Mutations in a minibinder against a MazF family protein

The target is a MazF family transcriptional regulator from the DPANN group.

Target sequence: MRMQENGHENMLEISKGEIWLIDLPEGMGHEQKGKRPGIVAAGVKQTSIAIILPLTGEMDKARFAWTHPIAPSKENGLDKESVCLVFQMRSLDKQRLIHKFGKIEKKDMEAIDAILADMLKLERRS

Starting binder sequence: GEALLFKNPKDITDADLKRLREDNKDDPIAFLGAYGLALRQAERHGRSVDMIRRHADEQGYTEEQARLVQFDDPDILDRVFAAQ

All structures and binding outcomes described here come from computation, and none has been measured.

The first design makes the binder mutation N24W, and predicted binding is sharply reduced. N24, in the binder's first helix, lies against target K45 and hydrogen bonds to its backbone. With tryptophan there, the binder cannot be placed on the target with any confidence, so there are no new contacts to compare. A large, rigid ring is probably unable to fit where a small amide reaches the target's main chain. The starting sequence remains the working design.

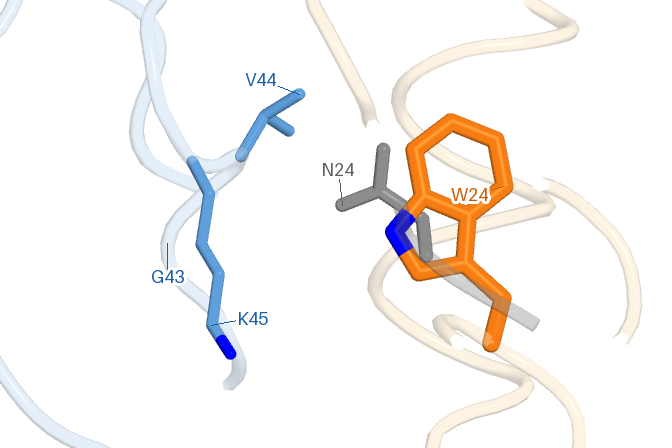
N24W beside target G43, V44 and K45, with the old side chain in gray, the new one in orange and the target's residues in blue. Dashes in these pictures mark polar contacts in a single prediction; some don't hold up in repeat predictions, and the text doesn't count them.

With L5F, predicted binding is essentially unchanged. L5 sits in the loop near the binder's N terminus and rests against target T47, and phenylalanine does the same. The aromatic ring finds no additional partner, which suggests that extra hydrophobic bulk has little to offer here. The mutation is not kept.

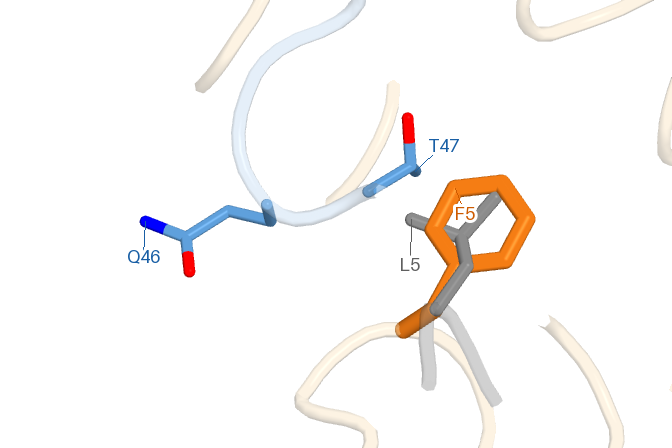
L5F with target Q46 and T47.

A30E lowers predicted affinity. A30, in the binder's second helix, only grazes target A42, G43 and V44. The glutamate lies against target K45 and forms a salt bridge with it, while binder D27 gains a salt bridge to target K16. These look like gains, but the cost of fitting a longer, charged side chain beside a close and largely nonpolar stretch of the target may outweigh them. The working design keeps its alanine.

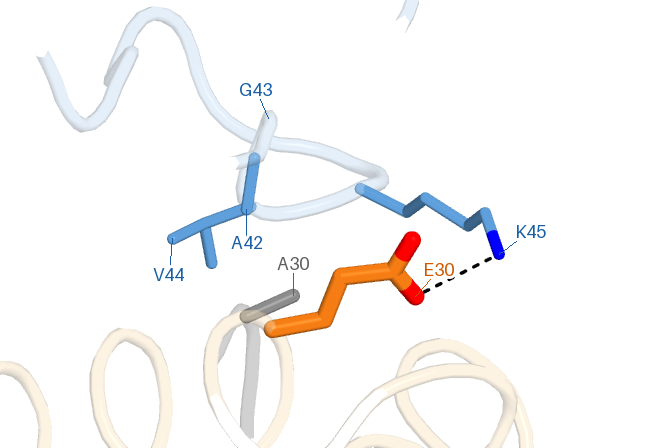
A30E with target A42, G43, V44 and K45.

At the same position, A30L is predicted to be very harmful. The light contact that alanine makes with target A42 through V44 gives way to a complex with no reliably modelled arrangement. Since a charged and a hydrophobic replacement both do worse than alanine, limited space is the likely problem. Glutamate may suffer less because it can reach out toward target K45, whereas branched leucine has no such partner. Leucine is discarded too.

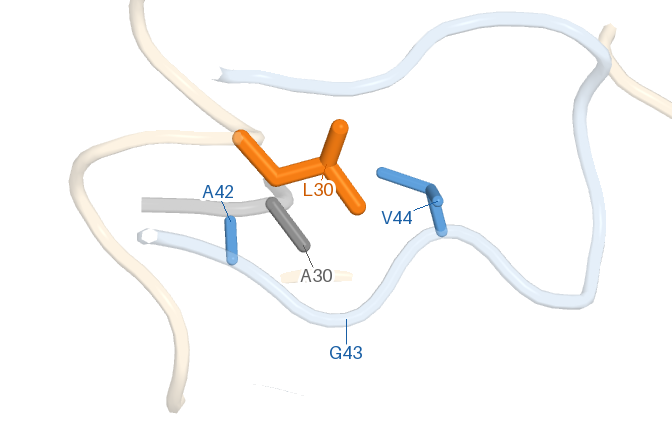
A30L with target A42, G43 and V44.

The next design carries L5H and shows no real change in predicted binding. Histidine gives up the leucine's contact with target T47 and finds no consistent partner of its own. Elsewhere, binder I76 loses touch with target L92. Taken with the phenylalanine result, this suggests that the side chain at binder position 5 contributes little at this stage. L5 stays.

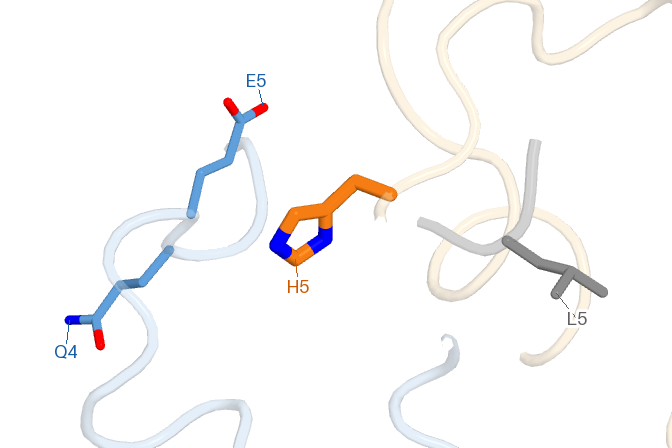
L5H with target Q4 and E5, the old binder laid onto the new pose.

Predicted binding is weaker with L37Q. L37, in the binder's second helix, sits against target I49, while glutamine only brushes I49 and S91. The binder also moves on the target. Its A3, L77 and V80 pick up target L92, F87 and W66, respectively, but its Q70 loses a backbone hydrogen bond with target S91, its D73 loses a salt bridge with target R96, and its I76 leaves target I49. A polar amide is a poor partner for isoleucine, so loosened hydrophobic packing around I49 is a plausible cause. The leucine is retained.

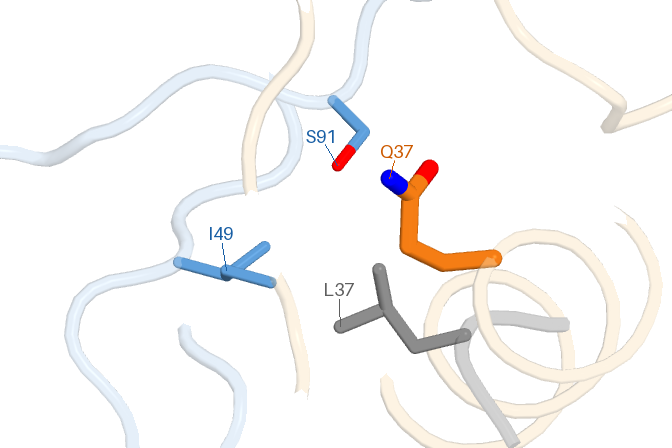
L37Q with target I49 and S91.

L4A is predicted to be harmless. L4, in the binder's N-terminal loop, makes only glancing contact with target Q46, and alanine is similarly marginal at Q46 and T47. The binder settles a little differently, with its N24 and A30 meeting target V44 and its L37 meeting target S91. Binder Q70, D73 and I76 lose the same contacts as in the L37Q design, so those losses alone seem insufficient to explain the drop there. With no predicted benefit, L4A is not carried forward.

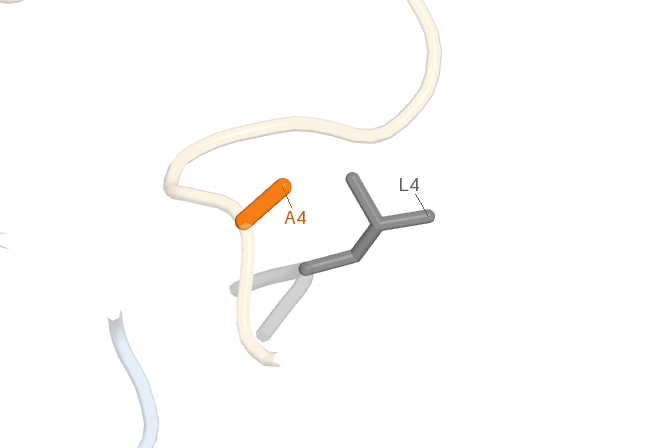
L4A, with no target residue close enough to be drawn.

R79E leaves predicted affinity about where it was. R79, in the binder's fifth helix, hydrogen bonds to target Q95, whereas glutamate has no lasting contact with the target. The binder repositions, bringing its A30 against target V44 and breaking the salt bridges from binder D72 to target R90 and from binder D73 to target R96. Such polar pairs may be worth little when water can readily replace them, or the new placement may compensate. The working design is still the starting sequence.

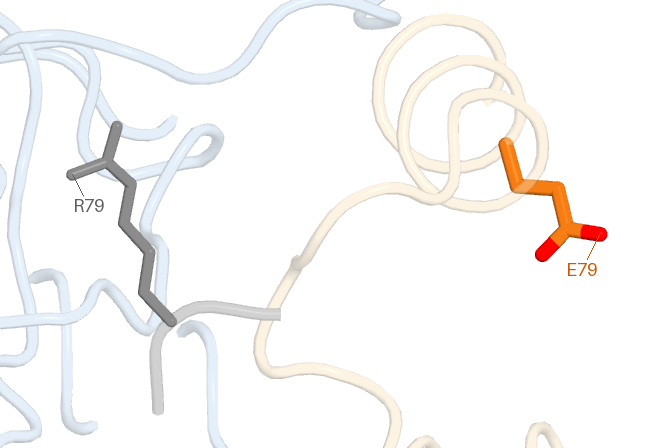
R79E with the old binder laid onto the new pose and no target residue near enough to draw.

With N8P, predicted binding is improved. Neither asparagine nor proline at this position in the binder's N-terminal loop makes a persistent contact with the target, so the effect appears indirect. Binder L5 gains contact with target M11, binder L20 with target T47 and binder N24 with target V44, while binder D23 no longer rests against target Q46. Proline restricts the backbone and may hold the loop in a shape that helps nearby residues settle on the target. The N8P sequence becomes the working design.

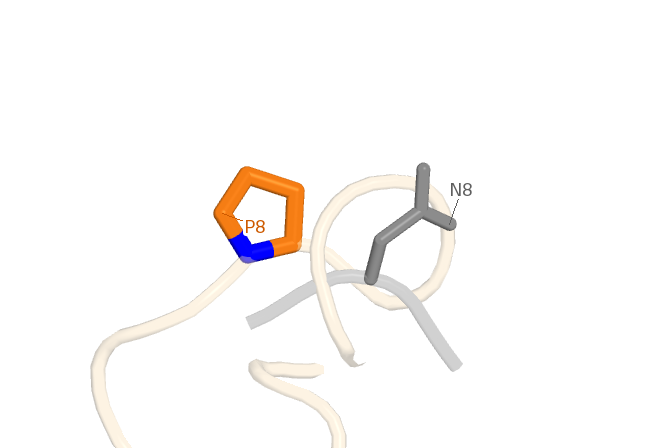
N8P, with the old binder laid onto the new pose and no target residue within drawing range.

Adding V69I gives higher predicted affinity. In the working design, V69 lies in the loop between the binder's fourth and fifth helices and touches target M89 and S91. Isoleucine contacts target I51, M89 and R90. It keeps valine's branched shape and adds one carbon, which probably lets it fill the hydrophobic space toward I51 more completely. New hydrogen bonds also appear from binder Q70 to target R90 and from binder R79 to target S48, although binder I29 loses target L116. The working design now carries both N8P and V69I.

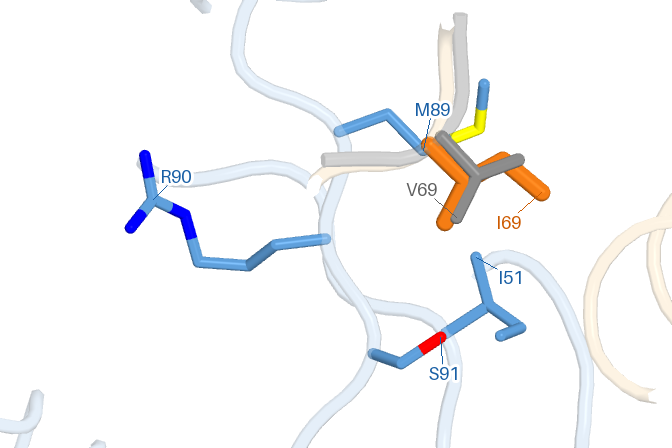
V69I with target I51, M89, R90 and S91.

Q70P, at the neighbouring loop position, is predicted to be harmful. Binder Q70 pairs its backbone with the backbones of target M89 and S91, and it both lies along target R90 and hydrogen bonds to it. Proline still bonds to S91 and touches M89, but the backbone bond to M89 and the interactions with R90 disappear. Binder I69 loses R90 as well, and binder F71 gains target I49. Proline has neither a backbone NH nor a polar side chain, which likely makes it a poor fit for a loop that runs along a target strand. Q70 is retained.

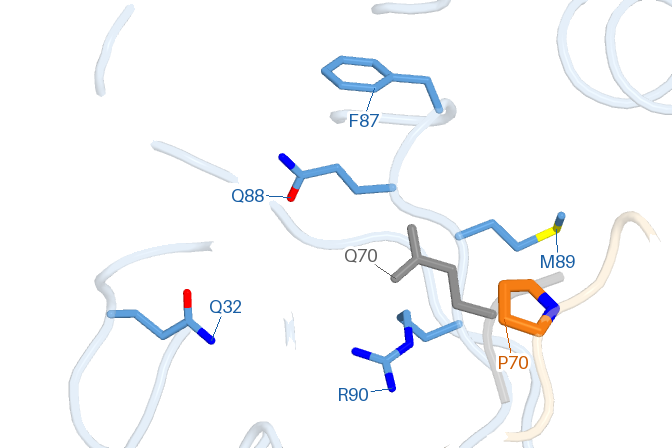
Q70P with target Q32, F87, Q88, M89 and R90.

Predicted binding is reduced by P74D. P74, at the start of the binder's fifth helix, rests against target P25, and aspartate holds no regular contact with the target. Binder D72 takes up contact with P25, but binder Q70 loses its hydrogen bond to target R90 and binder D73 leaves target L92. The proline probably supplies both a small nonpolar surface and a rigid start to the helix, and aspartate replaces neither. The mutation is dropped.

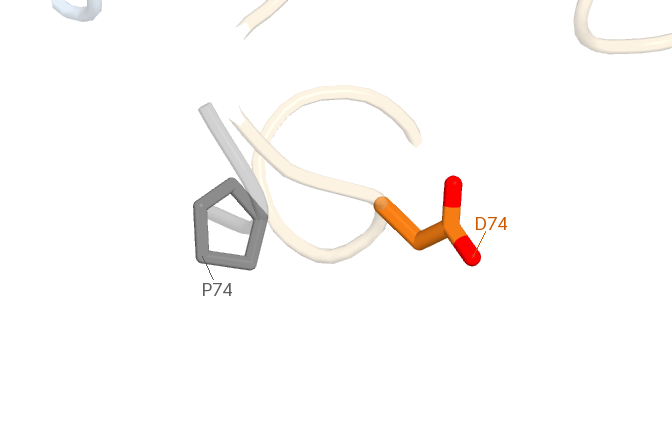
P74D with the old binder laid onto the new pose and no target residue close enough to show.

The V80A design has much lower predicted affinity. V80, further along the binder's fifth helix, has no sustained target contact in the working design. Alanine actually gains some, touching target I49 and forming a backbone hydrogen bond with target S48. At the other end of the binder, however, A3 loses target Q46, L4 loses its backbone hydrogen bond to Q46, and L20 loses target V44. The local contacts do not explain the outcome, though the smaller side chain may disturb the binder's own packing. Valine stays.

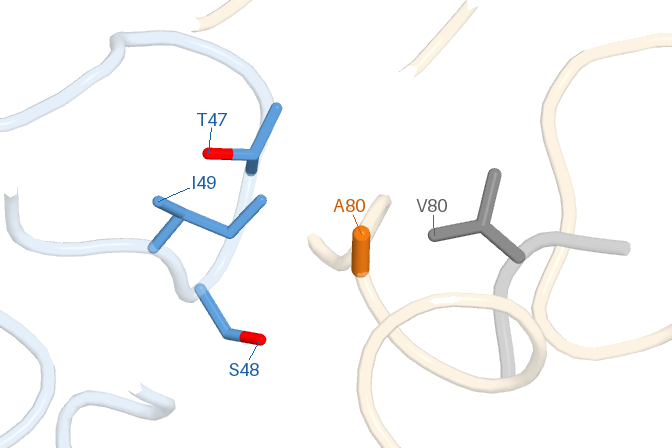
V80A with target T47, S48 and I49, the old binder laid onto the new pose.

P28S makes predicted binding weaker. P28, at the start of the binder's second helix, lies against target L122. Serine keeps that contact and adds a hydrogen bond to target R125. Meanwhile, binder R79 trades target S48 for Q95, binder A3 loses target Q46 and binder L20 loses target V44. A hydrogen bond to a flexible arginine near the end of the target chain may be poor compensation for proline's rigidity and nonpolar ring. The working design keeps P28.

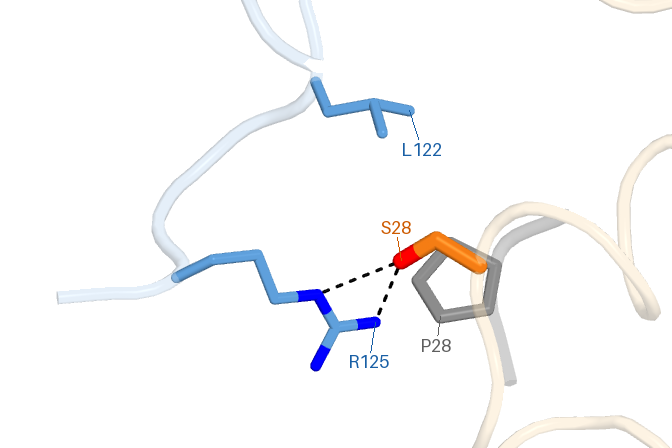
P28S with target L122 and R125.

For V49T, predicted binding is greatly reduced. Binder V49 is in the third helix, and neither it nor the threonine engages the target consistently. As with V80A, binder A3 and L4 lose their hold on target Q46, and binder L20 leaves target V44. Contacts gained from binder I29 to target L116 and from binder V80 to target I49 do not make up for the change. Nothing at the mutated site explains the result directly, but swapping a methyl for a hydroxyl could unsettle the binder's fold. V49T is not adopted.

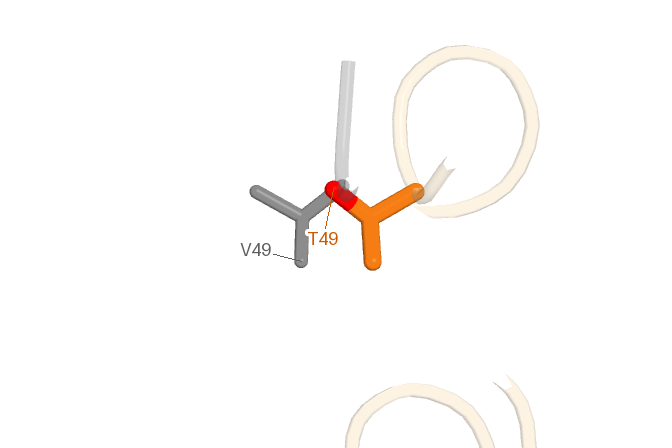
V49T, with no target residue near enough to be drawn.

D23W brings a large fall in predicted affinity. D23, in the binder's first helix, hydrogen bonds to target Q46, whereas tryptophan merely lies against it. Once again, the contacts of binder A3 and L4 with Q46 and of binder L20 with target V44 are lost. Gains elsewhere include binder I29 with target L116 and binder Y61 with target L122. As at neighbouring position 24, the bulky ring probably crowds a target loop better served by a small polar partner. D23 remains.

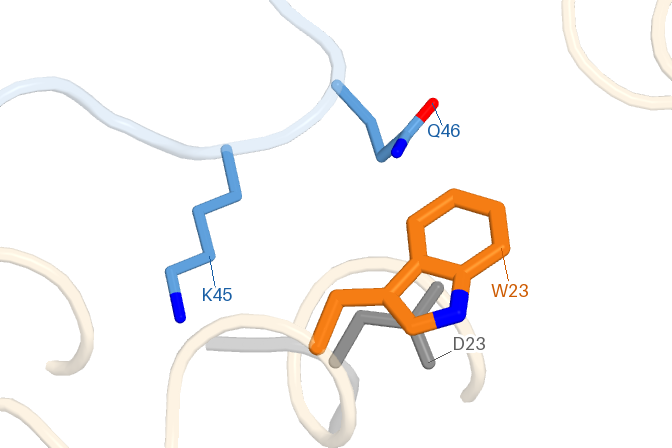
D23W with target K45 and Q46.

With L68F, predicted binding is about the same. L68, in the binder's fourth helix, contacts target L120, and phenylalanine extends this to target W66, F87 and M119. Binder Q65 also gains a hydrogen bond to the backbone of target K121. In exchange, binder L32 loses target L120, binder A3 loses target Q46 and binder R79 loses its bond to target S48. The hydrophobic patch evidently has room for a ring, but the gains and losses seem to cancel. The working design keeps L68.

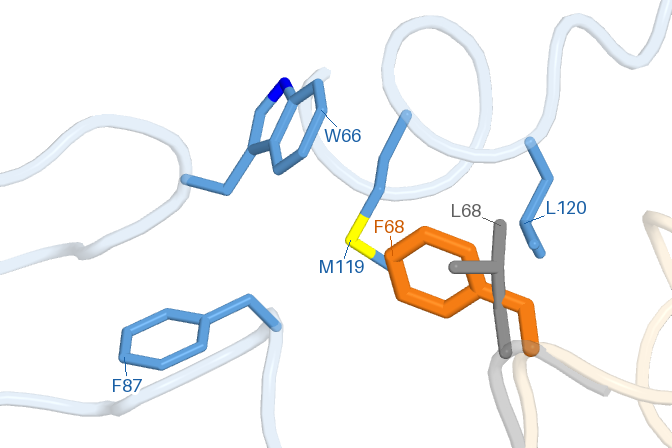
L68F with target W66, F87, M119 and L120.

The best design overall is the starting sequence with N8P and V69I. Its predicted binding is much stronger than that of the start, and its interface is modelled with confidence.

Final binder sequence: GEALLFKPPKDITDADLKRLREDNKDDPIAFLGAYGLALRQAERHGRSVDMIRRHADEQGYTEEQARLIQFDDPDILDRVFAAQ

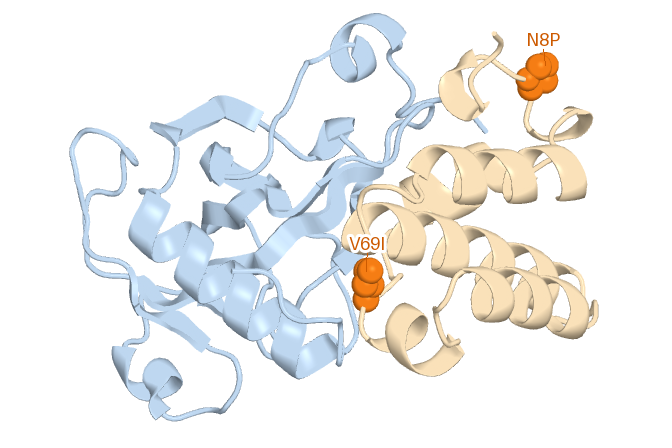
The whole final complex, with the target in pale blue, the binder in pale orange and the side chains changed by N8P and V69I as orange spheres.

The predictions favor a binder that fits closely along the target strand from M89 to S91 and covers the hydrophobic surface beside it. Binder position 69 does better with isoleucine than valine, reaching target I51, and position 70 suits a residue such as glutamine that can bond to both the strand's backbone and target R90. Binder I29, L32, L68 and I76 supply nonpolar side chains for target A42, I51, L120, I49 and L92, and position 37 prefers leucine to a polar amide. Binder D72, D73 and D75 face target R90 and R96, although the salt bridges from D72 and D73 can be lost without a predicted penalty.

At the target loop from V44 to T47, the predictions favor small polar residues at binder positions 23 and 24, alanine at 30, and an N-terminal loop whose backbone can pair with target Q46. The side chains at binder positions 4, 5, 68 and 79 tolerate the replacements tried. Proline is favored at 8, 28 and 74, and valine at 49 and 80 even without direct target contact. The changes to avoid are bulk against that target loop, proline where the binder needs its backbone NH, and polar or smaller replacements for residues that may hold the binder's shape, even when they add a contact.